# Designing a nanobody against a bacterial thiol:disulfide interchange protein

Target sequence: MQKLKCLALATLGLSISLASCAKTEQTSTLKQQLEKQGYNFVKQIDAPEGLIGWSGFKDEYPSTVFISKDQKYYIVGDLFNAQNTNLTEEAINTHVKGAVLEQIWKSLEQTTWIQDGKKDAPKIVYVFTDVNCPYCHSFWQKARPWVDSGKVQLRHIMVGVIRENSKAQAATILSSNNPEEIFKQFNLNNGKNKIKDMTNIPKILSDKLDNNAETMEKYGFYATPAIVWKNAKGEIESQQGMPKDLQAILD

Starting nanobody, numbered sequentially along the chain: QVQLQESGGGLVQAGGSLRLSCAVSGSIDPRIRNGWYRQAPGKQREFVASIWILGRTKYRDSVKGRFTISRDNAKNTVYLQMNSLKPEDTAVYYCNALSSRNPLPLGAYNYWGQGTQVTVSS

A model of the two together, with the target as the first chain:
């Protein structure tokens, strides 16, 4: 029989499990606590003596954080030098903006969307869309040259924001055997096909649609279509409402 | 600058009601979401309720059915109606606004009020 050190301590008449986890009594550092609260530390920055400075973001909102070396205090705020230069703004622009954009793109990928176009299309464009959105149908129609040629994949993030029953109609599409085909036929008919309201939307599906709407809200959109893409420099751009220049978005 | 001013806090007996108000002034940027958070002494700030510009609401489980968030766009004011108050609801209540001028990539900003004390006695 193998006697583990824990078992031997337990058989000391008494117990090896002497709450050994409690013996270290380690509390997390302020940095670790802030990470657990959702702060993403991107780059350490210069800071006043006695502080460790960090540039980063929480919920895609960039900031700088300064933590005392004894881990007892932290400051969230802007650091200015004696020449009145905003060192926080410089650090954010230099180190954090790209990481925030990558997090945004990952969050869009993790929504529930309907694929429109080839899986291996070189460009992906996200579209927040509502079944009852006429401009969403117009955008879909005008995007066909790029999508049908294989240049662009649209990812339609279904939301229920225009009418009270929009969520229930989105649920019907998403629950179908082939959401891509149903959505395609719906748009080919310019939104004229009747999409039934799902009664009693299952919790899993309701949560997915709520997450889609929460993502739209989080990113500051309040109109459909809301379109998100990467430009030629790899930067994230967006537009809400019917775009005037589809080539700027889709090329 | 967006400014948030809470009012309506105070002392109330358990089972009582209070209505908090948050007057929003300053920028004309759309307030896409308004919220209420609270912080008891020695505890972390916690979410209470939110309302999105298009009307969707969300509540902390412990306040569902007792608290109601609402928004009066004409007065640019957000309300938290708090009913059936319990001693554990005692906290400083903070109003929050998420404003957006230019959605993505970095167009939305959080703003916070100074807080109003709510004390619920047994």
């Amino acid at each position: 029989m193998q006697k583990l050190k824990c078992l031997a301590l337990a058989t000391l008449g008494l117990s090896i499990s002497l709450a050994s986890c409690a013996k270290t009594e380690q509390t997390s550092t302020l940095k670790q606590q802030l990470e657990k609260q959702g702060y993403n530390f991107v780059k350490q920055i210069d800071a006043p003596e006695g502080l460790i400075g960090w540039s980063g973001f929480k919920d895609e909102y960039p900031s700088t954080v300064f933590i005392s070396k004894d881990q007892k205090y932290y400051i969230v705020g802007d650091l200015f030098n004696a020449q009145n230069t905003n060192l926080t703004e410089e650090a954010i622009n230099t180190h954090v903006k790209g990481a925030v954009l990558e997090q945004i793109w990952k969050s869009l990928e993790q929504t529930t969307w309907i694929q429109d176009g080839k899986k291996d299309a070189p460009k992906i464009v996200y579209v927040f869309t509502d079944v009852n959105c006429p401009y969403c149908h117009s955008f879909w129609q005008k995007a066909r040259p790029w999508v049908d040629s294989g240049k662009v994949q649209l990812r339609h993030i279904m939301v229920g924001v225009i009418r009270e029953n929009s969520k229930a109609q989105a649920a019907t599409i998403l629950s179908s055997n082939n959401p891509e085909e149903i959505f395609k036929q719906f748009n080919l008919n310019n939104g004229k096909n009747k999409i039934k309201d799902m009664t009693n939307i299952p919790k899993i599906l309701s949560d997915k649609l709520d997450n889609n709407a929460e993502t739209m809200e989080k990113y500051g959109f309040y109109a459909t279509p809301a379109i998100v893409w990467k430009n030629a420099k790899g930067e994230i751009e967006s537009q809400q409402g019917m775009p005037k220049d589809l080539q700027a978005i889709l090329d | 600058q967006v400014q948030l001013q809470e009012s309506g806090g105070g002392l109330v007996q358990a089972g009582g009601s209070l209505r908090l108000s948050c007057a929003v002034s300053g920028s004309i940027d759309p307030r896409i979401r308004n919220g209420w958070y609270r912080q008891a002494p020695g505890k972390q700030r916690e979410f209470v309720a939110s309302i999105w510009i298009l009307g969707r609401t969300k509540y902390r489980d412990s306040v569902k059915g007792r608290f109601t968030i609402s928004r009066d766009n004409a007065k640019n004011t957000v309300y938290l109606q708090m009913n059936s108050l319990k001693p554990e609801d005692t906290a400083v209540y903070y109003c929050n606004a998420l404003s957006s001028r230019n959605p993505l990539p970095l167009g939305a900003y959080n703003y916070w009020g100074q807080g109003t004390q709510v004390t619920v006695s047994s």

All structures and outcomes below are a model's predictions, plausible but untested by experiment.

## The binder's loops at Tyr222 and Glu89

The first step is P30I + I53Q + G107F, and its predicted effect is strongly positive. In CDR1, Pro30 rests on the target's Tyr222, and isoleucine reaches Gly220 as well. In CDR2, Gln53 keeps the old contact with Tyr222. In CDR3, Gly107 has no steady partner, whereas phenylalanine lies against the target's Glu89 and Ile92.

The pose shifts: the binder's Arg101 and Tyr109 gain a salt bridge and a hydrogen bond to Glu89, while its Ile32 and Pro103 leave Gly220. The added nonpolar contact plausibly helps, though no substitution can take sole credit. This design becomes the baseline.

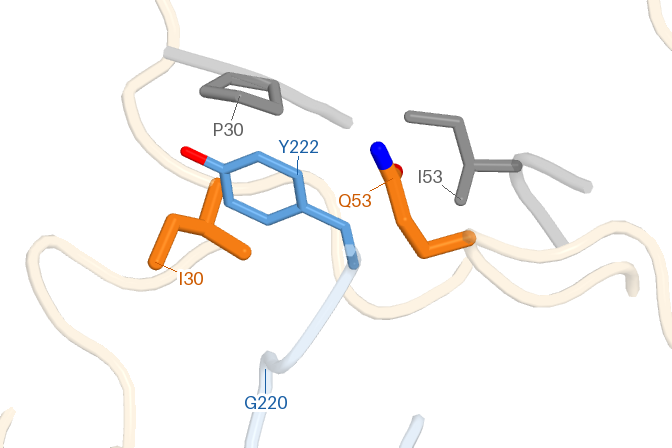
I53Q and P30I beside the target's Gly220 and Tyr222, with old side chains gray, new ones orange and target residues blue. In every panel, a dashed line is a polar contact in that particular model; a bond that most other predictions lack is treated as absent in the text.

## Contacts along the target's helices

L54S + L106A has a strongly negative predicted effect. The binder's Leu54 sits against the target's Val161, Met216, Glu217 and Tyr222, and its Leu106 against Lys97, Val100 and Leu101. With both shortened, the model cannot place the binder reliably, probably because too little hydrophobic surface remains.

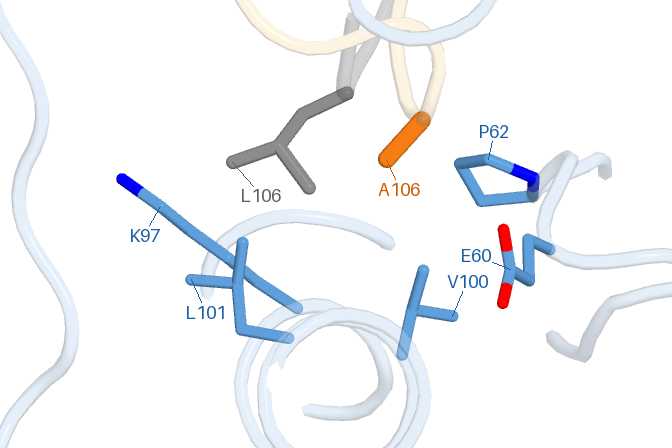
L106A near the target's Lys97, Val100 and Leu101.

For W52R + R101H + L106D, the prediction is also strongly negative, with no dependable pose. Arginine replaces a tryptophan lying on the target's Glu217, histidine is a shorter and mostly neutral partner for Glu89, and aspartate brings charge toward Val100 and Leu101. Any of these could be responsible.

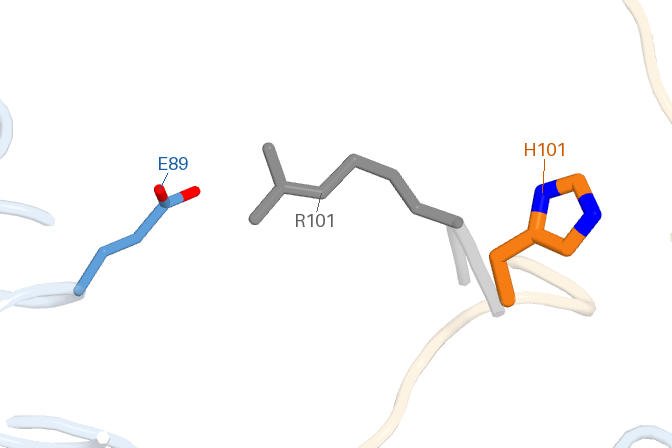
R101H, overlaid on the baseline pose, with the target's Glu89.

L98F + L106I gives a large negative predicted effect and leaves the pose uncertain. The binder's Leu98 touches the target's Tyr61, while Leu106 meets the Lys97 helix. Both replacements are hydrophobic, which suggests that shape matters at one site or both: phenylalanine is bulkier, and isoleucine branches closer to the backbone.

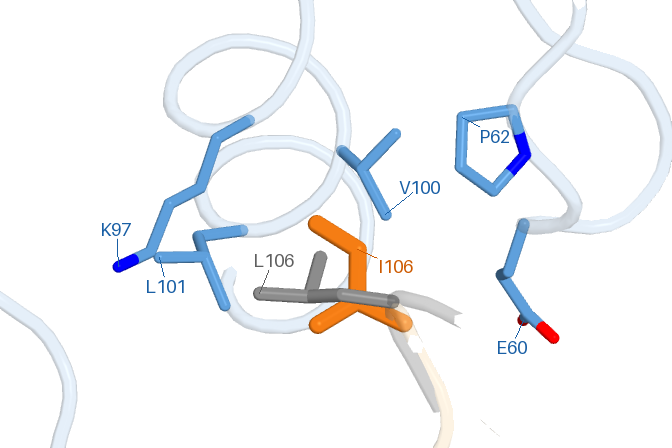
L106I beside the target's Lys97, Val100 and Leu101.

With I30H + L54R + F107E, the predicted effect is sharply negative. Three nonpolar contacts turn polar or charged, and no trustworthy pose emerges. Arginine may suit the target's Val161 and Met216 poorly, and glutamate at binder position 107 could repel Glu89.

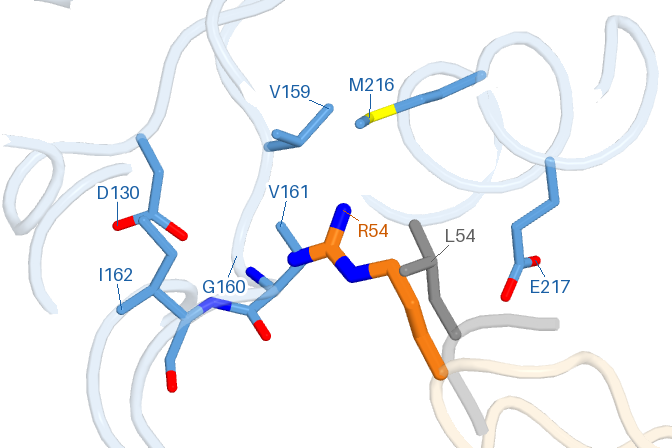
L54R, overlaid on the baseline pose, near the target's Val161, Met216 and Glu217.

## Around Tyr61 and Glu217

The predicted effect of L98M + F107G is strongly negative, again without a reliable pose. Flexible methionine replaces the leucine on the target's Tyr61, and glycine removes the ring on Glu89 and Ile92. The starting design also has Gly107, so the ring's value may depend on the surrounding sequence, or Met98 may contribute to the loss.

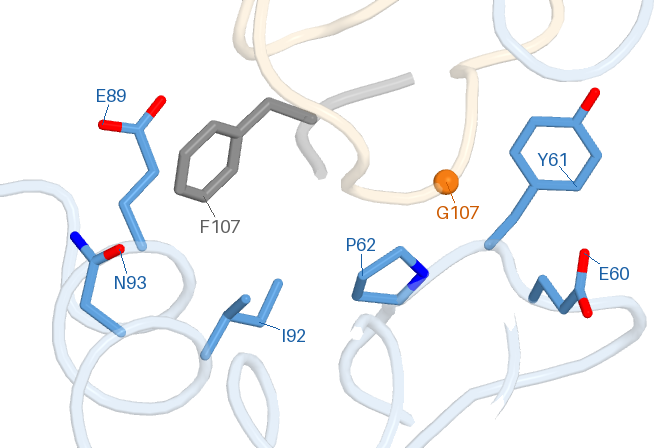
F107G, overlaid on the baseline pose, near the target's Glu89 and Ile92.

W52S + A108V has a positive predicted effect. Trp52 only leans on the target's Glu217, whereas serine keeps that contact and adds a hydrogen bond. The binder's Arg33 also regains the salt bridge to Glu217 it has in the starting design. Val108 stays on the target's Tyr61 with a larger nonpolar side chain. Better pairing of the glutamate, closer packing on the tyrosine, or both may explain the gain. The pair joins the baseline.

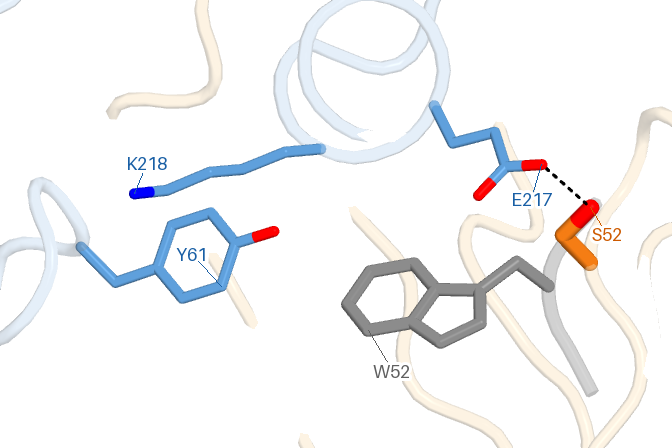
W52S with the target's Tyr61, Glu217 and Lys218.

S52E + P105A proves strongly negative in the prediction, and the binder's placement becomes uncertain. Glutamate puts a like charge where serine hydrogen-bonds to the target's Glu217. Alanine replaces a proline that touches the target's Tyr61 and Tyr219 and probably stiffens CDR3.

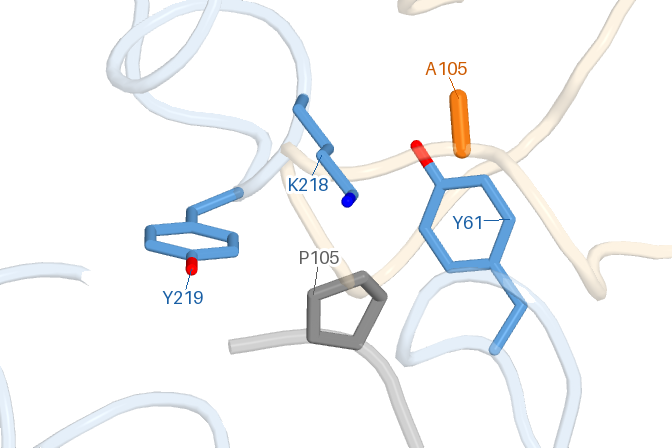
P105A, overlaid on the baseline pose, near the target's Tyr61 and Tyr219.

For R56L + L106F, the predicted effect is heavily negative, with no credible pose. The binder's Arg56 forms salt bridges with the target's Asp210, Glu214 and Glu217, which leucine cannot do. Phenylalanine may also crowd the spot where Leu106 meets Lys97 and Leu101.

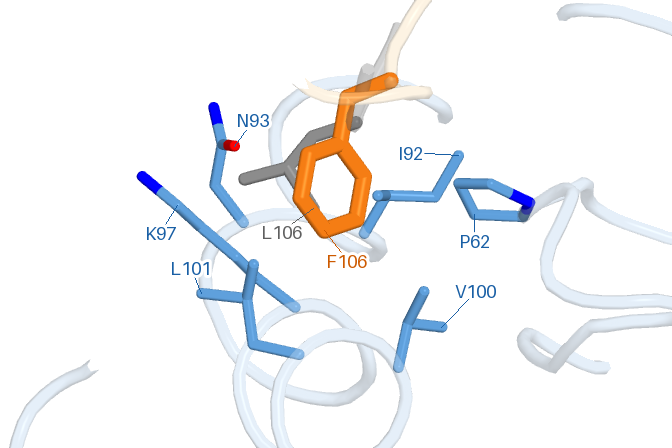
L106F near the target's Lys97, Val100 and Leu101.

## The surface around Tyr219 and Tyr222

L104E + P105N brings a large negative predicted effect and no settled pose. The binder's Leu104 nestles among the target's Leu101, Tyr219, Phe221 and Ser238, with a backbone-to-backbone hydrogen bond to Tyr219. Burying a carboxylate there is probably costly, and asparagine gives up the neighboring proline's rigidity.

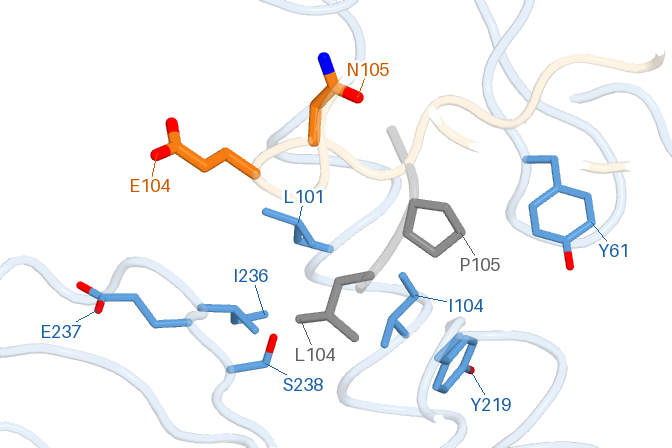
L104E and P105N, overlaid on the baseline pose, near the target's Tyr61, Leu101 and Tyr219.

The prediction for I30V + L104A + F107S is strongly negative too. Side chains shrink at three places on the target: Gly220 and Tyr222, the pocket by Tyr219, and Glu89 and Ile92. The model finds no convincing pose, which fits a combined loss of packing.

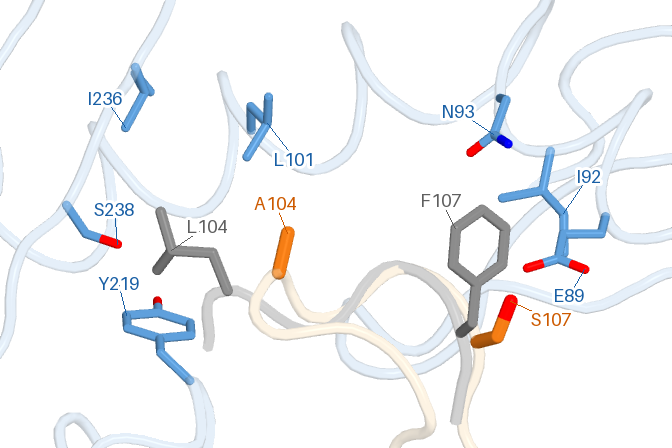
L104A and F107S near the target's Glu89, Ile92, Leu101 and Tyr219.

I32L + Q53K has a negative predicted effect. Ile32 only grazes the target, as does leucine, and Lys53 stays on Tyr222. Elsewhere, the binder's Leu106 gains the target's Pro62, but Ile30 loses Gly220 and Leu104 loses Leu101. Those losses may matter, though the contacts give no clear cause.

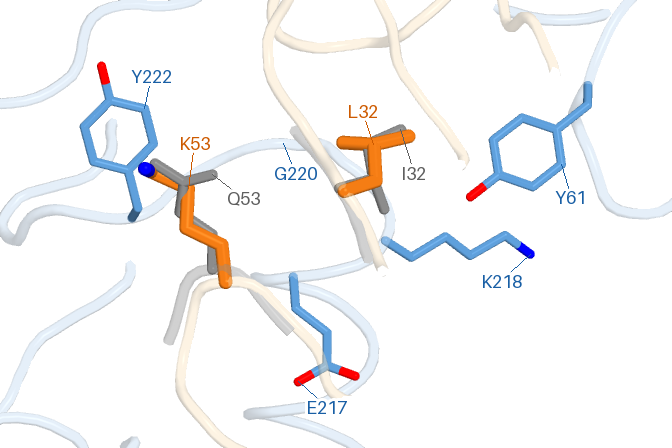
I32L and Q53K with the target's Tyr61, Glu217, Gly220 and Tyr222.

With L54I + L104E, the predicted effect is strongly negative. The pose shifts, and Ile54 keeps none of leucine's steady contacts with the target's Met216, Glu217 and Tyr222. Glu104 trades its pocket for a salt bridge with the target's Lys97, while the binder's Leu106 takes over the backbone bond to Tyr219. The new ion pair apparently cannot repay the lost packing.

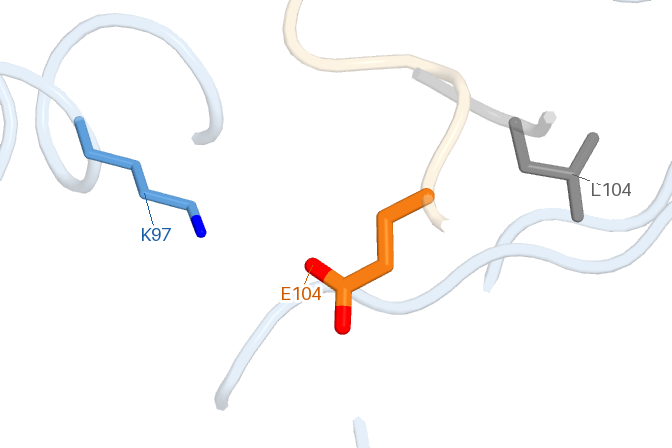
L104E with the target's Lys97, the baseline binder overlaid on the new pose.

## CDR1 beside Glu217

I28T + R33Y gives a positive predicted effect. Neither residue at binder position 28 touches the target steadily. Tyr33 replaces arginine's salt bridge to the target's Glu217 with a hydrogen bond plus packing, and the binder's Tyr109 gains a hydrogen bond to the target's Asp78. Since the binder's Arg56 already offers Glu217 a positive charge, a ring with a hydroxyl may be more useful here, although I28T could contribute indirectly. Both substitutions are kept.

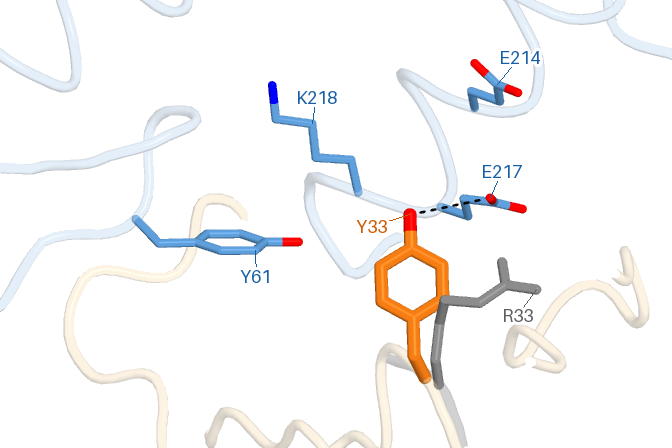
R33Y with the target's Tyr61, Glu214, Glu217 and Lys218.

## What the target asks of a binder

The best design carries I28T + P30I + R33Y + W52S + I53Q + G107F + A108V. It is predicted to be far better than the start, with a confidently modelled interface.

Final sequence: QVQLQESGGGLVQAGGSLRLSCAVSGSTDIRIYNGWYRQAPGKQREFVASISQLGRTKYRDSVKGRFTISRDNAKNTVYLQMNSLKPEDTAVYYCNALSSRNPLPLFVYNYWGQGTQVTVSS

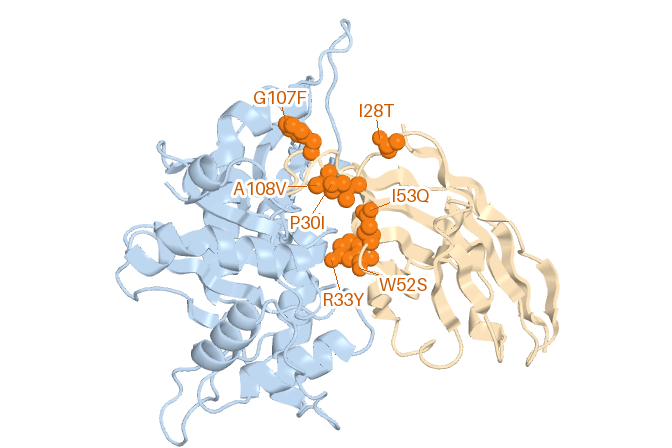
The final complex, with the target pale blue, the binder pale orange and side chains that differ from the start as orange spheres.

The predictions favor well-fitted hydrophobic side chains on the binder: Leu54 against Val161 and Met216, Leu104 between Leu101 and Phe221, Leu106 by Lys97, and Phe107 on Glu89 and Ile92. The binder's Leu98, Pro105 and Val108 cover the target's Tyr61, while Ile30 and Gln53 flank its Tyr222.

For the acidic helix bearing Asp210, Glu214 and Glu217, they favor positive charge from the binder's Arg56 and Lys58, with hydroxyl groups from Tyr33 and Ser52. The binder's Tyr109 similarly serves the target's Asp78 and Glu89.

They argue against shrinking or charging the hydrophobic anchors, placing acids opposite Glu89 or Glu217, and assuming that isoleucine can stand in for leucine. Every step changes several residues, so these preferences are inferences from combinations.